Engineer: The target is a DUF5615 domain-containing protein from a Chloroflexota bacterium: MKIYLDDCAYSKRLKRQLEAAGHQVQTPFDAGLSGQPDDVHLGYAAEHGWALLTYNADDFITLHEQSSAHAGLLIVCQDADMTKNMRYADIVQVVQNLAASDVPIAGQLYVLNYWKW

The starting nanobody, numbered sequentially along its chain, is: QVQLVESGGGLVQAGGSLRLSCTASGYIDSIVGTAWYRQAPGKERELVAAIYRNGRTDYADSVKGRFTISRDNTKNTVSLQMDSLKPEDTAVYYCNARVLTPTGYYPDDFWGQGTQVTVSS

Here is the predicted structure of the unmutated complex.
Amino acid sequence: MKIYLDDCAYSKRLKRQLEAAGHQVQTPFDAGLSGQPDDVHLGYAAEHGWALLTYNADDFITLHEQSSAHAGLLIVCQDADMTKNMRYADIVQVVQNLAASDVPIAGQLYVLNYWKW
Amino acid sequence: QVQLVESGGGLVQAGGSLRLSCTASGYIDSIVGTAWYRQAPGKERELVAAIYRNGRTDYADSVKGRFTISRDNTKNTVSLQMDSLKPEDTAVYYCNARVLTPTGYYPDDFWGQGTQVTVSS
């Protein structure tokens, strides 16, 4: 899967683990868009066919409700109970689960937390 | 909207084999994955094996190398071949189907009624 890691979700370790699992990964730094607003990141990702992965659920859900003309939105929700939060390996696993389901990604919003078995 | 019927449970001696089957009906085109769970008395329900729409499989560590999940799309059936059975495999086995809602951010789960597997020592 082609994945754009939002600034809030970026980690060199997460990027490396996603790439090791066979995904293509781009970041705002790679795109020359560091520090830009969320709609700029989503617009770039949409134009180039990147599914955008983010921890910032509220802003991207709002953008999705305004327009579904994007290449996919992958939301990682954080819980107040830290024992329920996904580690990087869990994020990679749920991305693999979503991909294994052969569902449409473009124009869709998925909450990755629910794709863990 | 999806109905699941399990079969193939029973009593077997340790070291023996059983084959469980789960047949799906209803709106089956929306199924994105099928799994077997089990629940032993006094324990939480646990994932045993899963098969995804693209054919990828996952197994619990406790059953790897002994259990095999497979799918027959022409019969809408997912099977669990259980070999080298141990007394600790004794549980009620449940079929689960995950269904993607058209507008949902998350899949829905549908469950069968369960089938008992008992492994005697």
């Amino acid at each position: 899967m082609k994945i754009y890691l939002d600034d809030c979700a970026y980690s060199k370790r997460l990027k490396r683990q996603l790439e090791a699992a066979g995904h293509q990964v781009q970041t705002p730094f790679d795109a020359g868009l560091s520090g830009q607003p969320d709609d700029v990141h989503l617009g770039y990702a949409a134009e180039h066919g990147w599914a955008l992965l983010t921890y910032n659920a509220d802003d991207f859900i709002t953008l999705h409700e305004q327009s579904s003309a994007h290449a996919g939105l992958l939301i990682v929700c954080q819980d107040a109970d830290m024992t329920k939060n996904m580690r990087y390996a869990d994020i990679v696993q749920v991305v693999q689960n979503l991909a294994a389901s052969d569902v449409p990604i473009a124009g869709q919003l998925y909450v990755l937390n629910y794709w863990k078995w | 909207q999806v109905q699941l019927v399990e079969s193939g449970g029973g009593l077997v001696q340790a070291g023996g084999s059983l084959r469980l089957s789960c047949t799906a009906s209803g709106y089956i085109d929306s199924i994105v994955g099928t799994a077997w769970y089990r629940q032993a008395p006094g324990k939480e329900r646990e994932l045993v094996a899963a098969i995804y729409r693209n054919g990828r499989t996952d197994y619990a560590d406790s059953v790897k190398g002994r259990f095999t999940i497979s799918r027959d799309n022409t019969k809408n059936t997912v099977s669990l071949q259980m070999d080298s059975l141990k007394p600790e495999d004794t549980a009620v086995y449940y079929c689960n189907a995950r269904v993607l809602t058209p507008t949902g951010y998350y899949p829905d789960d549908f469950w069968g009624q369960g089938t008992q597997v008992t492994v005697s020592s």

Analyst: All structures and binding effects here are computed predictions, not measurements.

Engineer: What does R98→L + Y105→H, in the binder's CDR3, do?

Analyst: It underperforms the starting design in silico by a wide margin. Binder R98 originally hydrogen-bonds to the target's K116 backbone and rests against W117, while binder Y105 touches target L109 and pairs backbones with V111. The variant has no reliable pose, and either edit could be responsible.

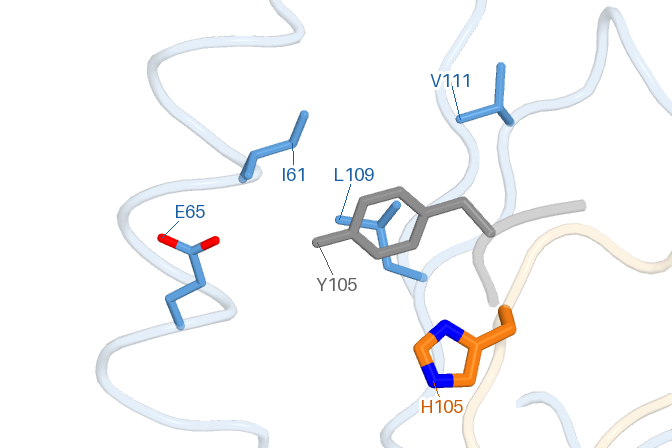
Y105→H is overlaid on the earlier pose near target L109 and V111, with the old side chain gray, the new one orange and target residues blue. Each close-up shows one of several predicted models, with close polar atoms joined by dashes; the discussion ignores those that don't recur across predictions.

Engineer: How about R53→E + R56→H in CDR2?

Analyst: This also underperforms heavily in silico. Binder R53 lies against target S101 and D102, bonding to the latter's backbone, and binder R56 hydrogen-bonds to target N97 and the Q96 backbone. The new contacts are uncertain. Glutamate might be repelled by D102, but the pair cannot isolate that effect.

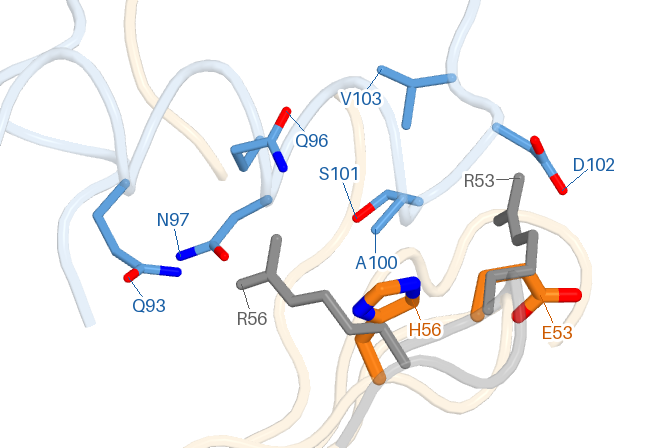
R53→E + R56→H is shown with target Q96, N97, S101 and D102.

Engineer: And G33→H + Y106→F, in CDR1 and CDR3?

Analyst: It underperforms in silico, so the start remains the baseline. Binder G33 only grazes target W117, and binder Y106 leans on target Y114. One edit adds bulk and the other removes a hydroxyl, but without a dependable pose the cause stays open.

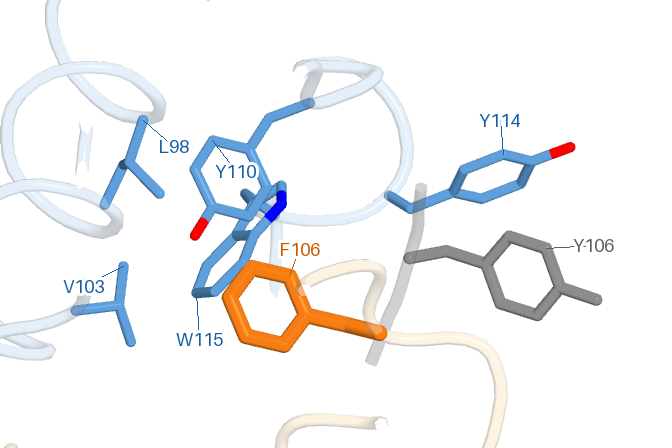
Y106→F is overlaid on the earlier pose beside target Y110, Y114 and W115.

Engineer: What happens with Y52→F in CDR2?

Analyst: It outperforms the baseline in silico and is carried forward. The tyrosine hydrogen-bonds to target N97 and W117 and sits against both, as well as A100. Phenylalanine gives up the bonds but keeps that packing. The ring seems to be what matters, and the hydroxyl may not repay the cost of shedding its water.

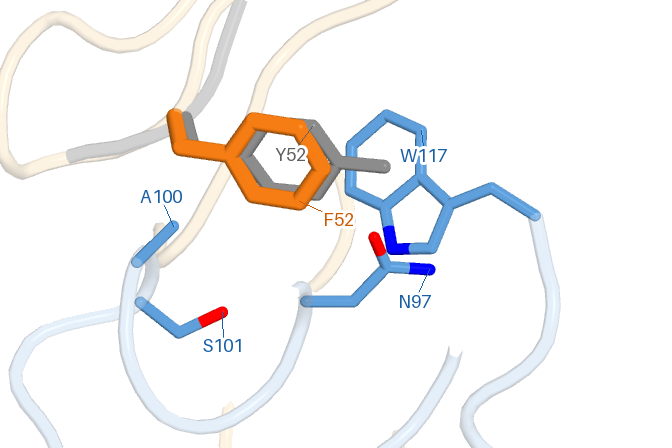
Y52→F is shown among target N97, A100, S101 and W117.

Engineer: With F52 in place, what about V32→Y in CDR1?

Analyst: That variant underperforms in silico. Both side chains contact target S101, V103 and W115, but binder R53 stops packing against target D102. The larger ring may shift the neighbouring loop while finding no new partners itself.

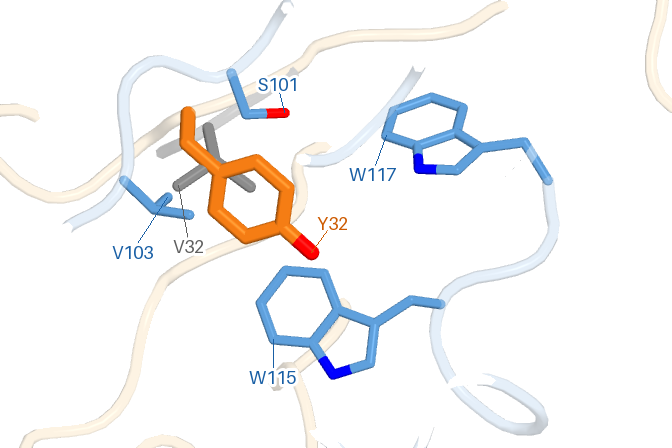
V32→Y is shown with target S101, V103 and W115.

Engineer: How does A35→F, at the end of CDR1, fare?

Analyst: In silico, it underperforms the baseline. Phenylalanine meets target W117 as alanine does, but the binder's framework residue L47 loses its contact with that tryptophan. The extra bulk probably displaces existing packing.

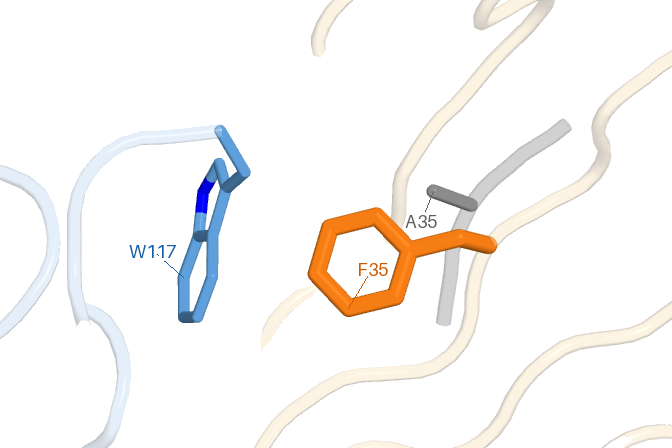
A35→F is shown beside target W117.

Engineer: What about N54→Y in CDR2?

Analyst: It underperforms sharply in silico. Binder N54 nestles against target A100, with a hydrogen bond between their backbones. The variant cannot be placed with confidence. Asparagine adopts turn shapes that tyrosine tolerates less well, so the edit may distort the loop that presents this bond.

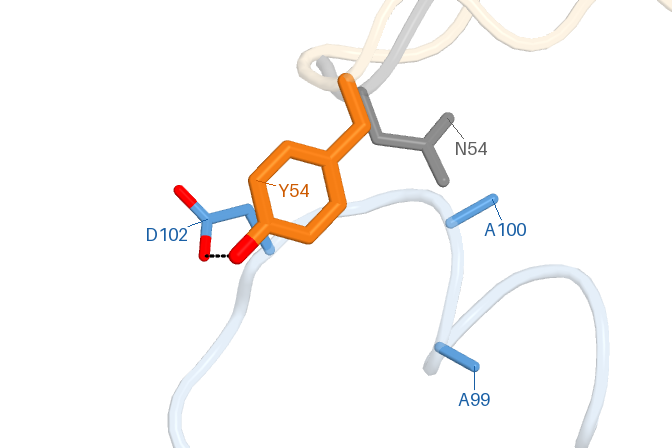
N54→Y is shown near target A99, A100 and D102.

Engineer: And V32→N in CDR1?

Analyst: It greatly underperforms in silico. Valine's contacts with target S101, V103 and W115 give way to an uncertain pose. A polar amide probably suits this largely nonpolar patch poorly. Together with the tyrosine result, that suggests a preference for a compact hydrophobic side chain.

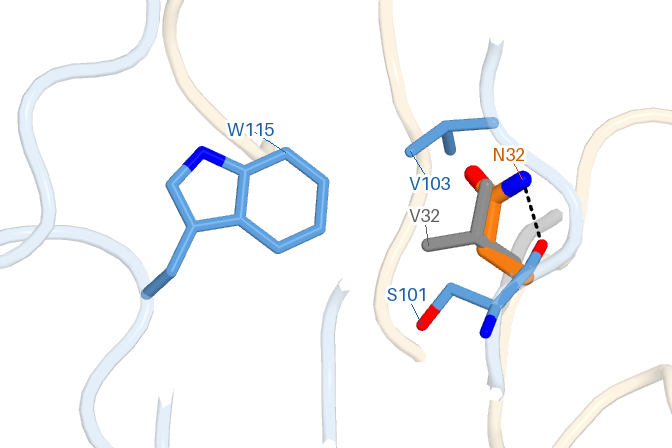
V32→N is shown among target S101, V103 and W115.

Engineer: What does G33→A do next door?

Analyst: It roughly matches the baseline in silico, so glycine stays. The added methyl turns a glancing contact with target W117 into packing, and binder G104 gains a backbone hydrogen bond to target W115. These additions bring no clear predicted benefit, and the contacts do not explain why.

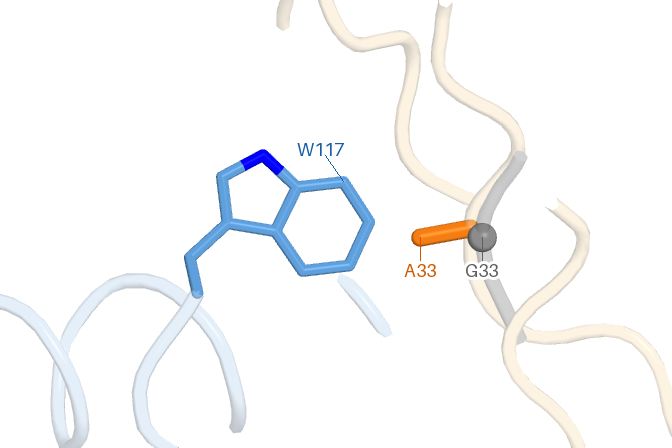
G33→A is shown next to target W117.

Engineer: How about F52→L in CDR2?

Analyst: Leucine underperforms phenylalanine in silico. It reaches the same target residues, N97, A100 and W117, so the difference may lie in the quality of fit. A flat ring plausibly covers this surface better than a smaller, branched side chain.

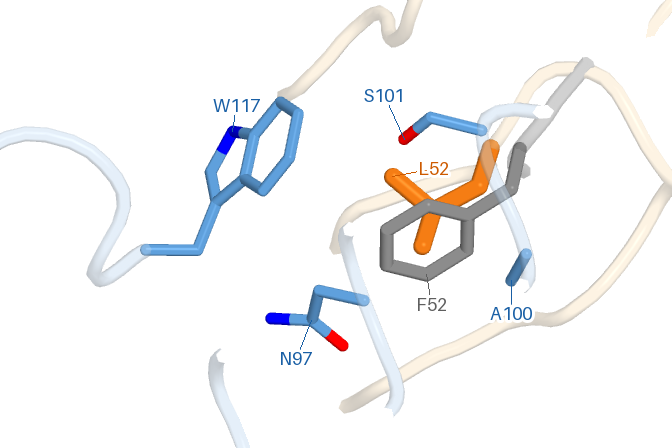
F52→L is shown with target N97, A100 and W117.

Engineer: What does R56→H do by itself?

Analyst: It performs about level with the baseline in silico and is not kept. Histidine still touches target A100, but loses arginine's packing on Q96 and its hydrogen bonds to Q96 and N97. Those bonds therefore look dispensable. This points to R53→E, or the combination, as the trouble in the earlier pair, although that variant still had Y52.

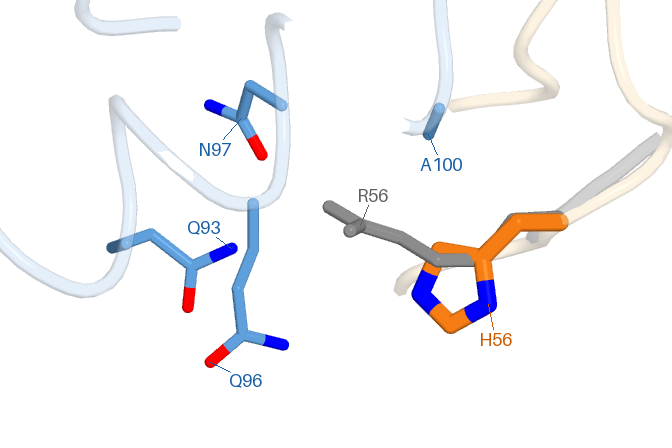
R56→H is shown alongside target Q93, Q96, N97 and A100.

Engineer: And R98→Y in CDR3?

Analyst: The variant underperforms by a large margin in silico. In the baseline, binder R98 lies against target W115 and W117 and hydrogen-bonds to the K116 backbone. Tyrosine yields no trustworthy pose. A rigid, neutral ring probably cannot replace a flexible chain whose charged tip reaches a backbone carbonyl.

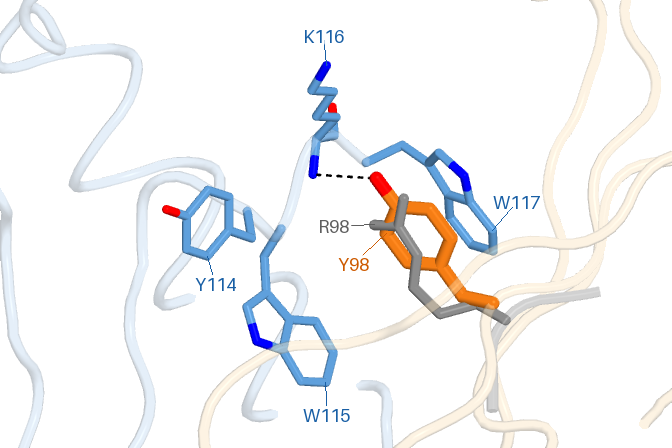
R98→Y is shown with target Y114, W115, K116 and W117.

Engineer: What about N96→M, at the base of CDR3?

Analyst: It strongly outperforms the baseline in silico and takes its place. Asparagine hardly reaches target W117, whereas methionine packs against it. The longer, flexible, nonpolar side chain likely moulds itself to the indole ring and shields more of it from water.

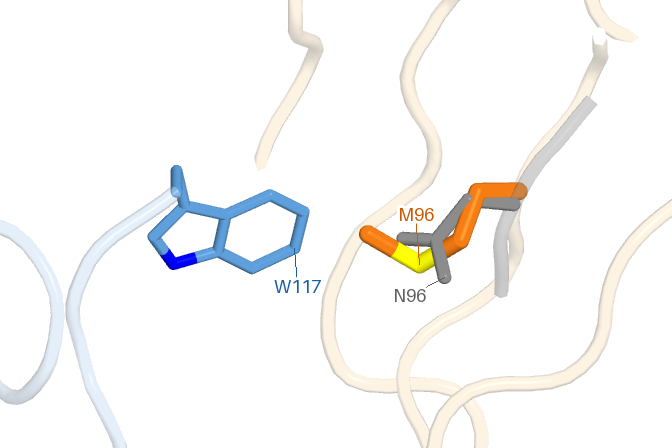
N96→M is shown beside target W117.

Engineer: On the design with F52 and M96, what does V32→P + F52→P do?

Analyst: It underperforms severely in silico. Binder V32 normally covers target S101, V103 and W115, and binder F52 covers target N97, A100 and W117. No convincing pose emerges with the prolines. They remove an aromatic ring and constrain the backbone in both CDR1 and CDR2, and either effect might matter.

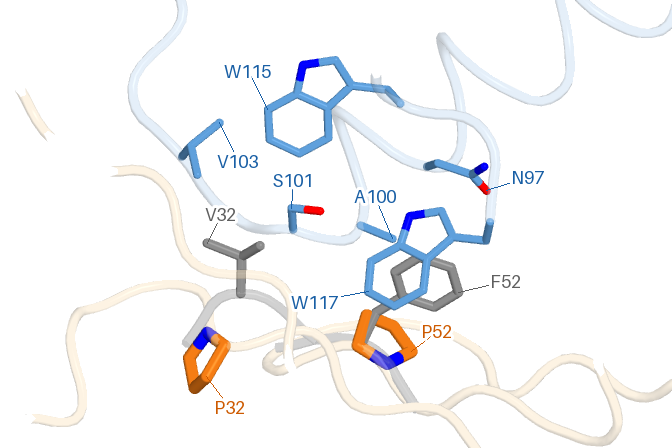
V32→P + F52→P is overlaid on the earlier pose near target N97, A100, V103, W115 and W117.

Engineer: How does F52→W + Y105→T, in CDR2 and CDR3, compare?

Analyst: In silico it far underperforms the baseline. Tryptophan keeps phenylalanine's partners and adds target S101 and W115. Threonine, however, only skims the target, losing tyrosine's packing on L109 and V111 and the backbone bond to V111. Binder V32 also loses target V103 and W115, and binder R53 loses its bond to the target's D102 backbone. Crowding at position 52 and a loosened CDR3 could both contribute.

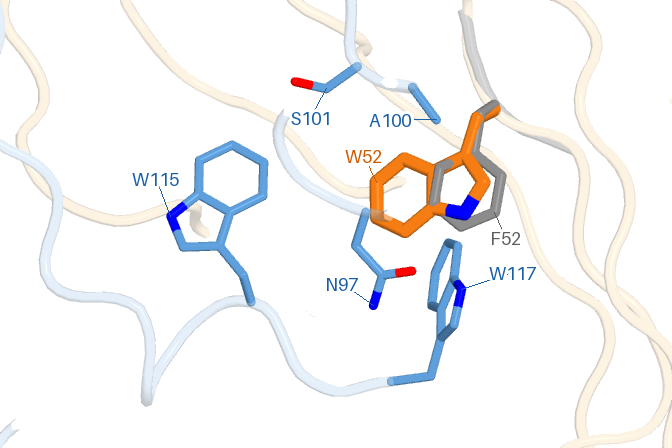
F52→W is shown among target N97, A100, S101, W115 and W117.

Engineer: What about S30→G + R98→K, in CDR1 and CDR3?

Analyst: This variant outperforms the baseline in silico, and both edits are kept. Lysine preserves arginine's contact with target W117 and its bond to the K116 backbone, and adds a bond to the Y114 backbone. Binder position 30 has no stable target contact before or after, and binder V32 loses target V103. Lysine's compact charged tip may fit the carbonyls better, but glycine could help by changing the loop's shape, so neither gets sole credit.

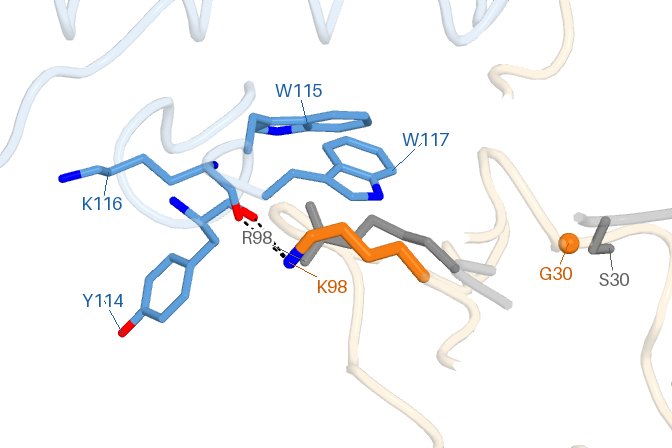
S30→G + R98→K is shown with target Y114, W115, K116 and W117.

Engineer: Which design is best overall?

Analyst: The one carrying S30→G + Y52→F + N96→M + R98→K, which far outperforms the start in silico and has a confidently predicted interface: QVQLVESGGGLVQAGGSLRLSCTASGYIDGIVGTAWYRQAPGKERELVAAIFRNGRTDYADSVKGRFTISRDNTKNTVSLQMDSLKPEDTAVYYCMAKVLTPTGYYPDDFWGQGTQVTVSS

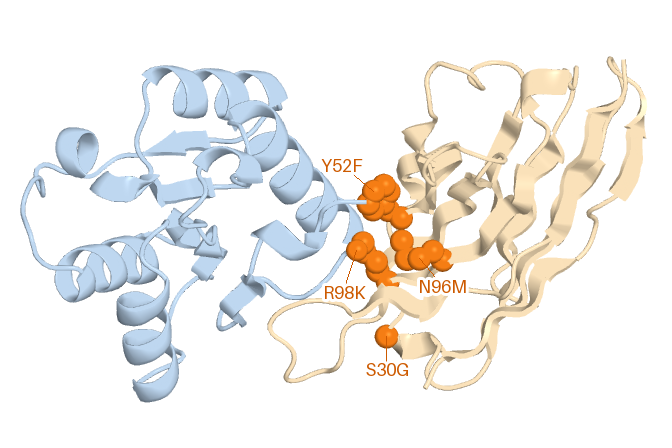
The whole final complex is shown with the target pale blue, the binder pale orange and side chains that differ from the start as orange spheres.

Engineer: What does this target want from a binder?

Analyst: The predictions favor well-fitted nonpolar packing around target W117, with methionine at binder position 96, phenylalanine at 52 and a small alanine at 35. At binder position 98 they favor a flexible, positive side chain that reaches the target's backbone around Y114 and K116, with lysine doing best alongside G30. Compact, hydrophobic V32 suits the patch at target S101 and W115.

The favored design also keeps backbone bonds from binder N54 to target A100 and from binder Y105 to target V111, and retains binder R53 beside target D102. Binder L100, Y106 and P107 cover the region around target Y114 and W115, though no variant isolates their contributions. Binder position 33 tolerates alanine, and 56 tolerates histidine.

The predictions argue against bulky rings at binder positions 32, 35, 54 and 98, a polar amide at 32 and leucine at 52. Less certainly, because the evidence comes from paired edits, they also disfavor a negative charge at 53, prolines at 32 and 52, tryptophan at 52 and replacing Y105.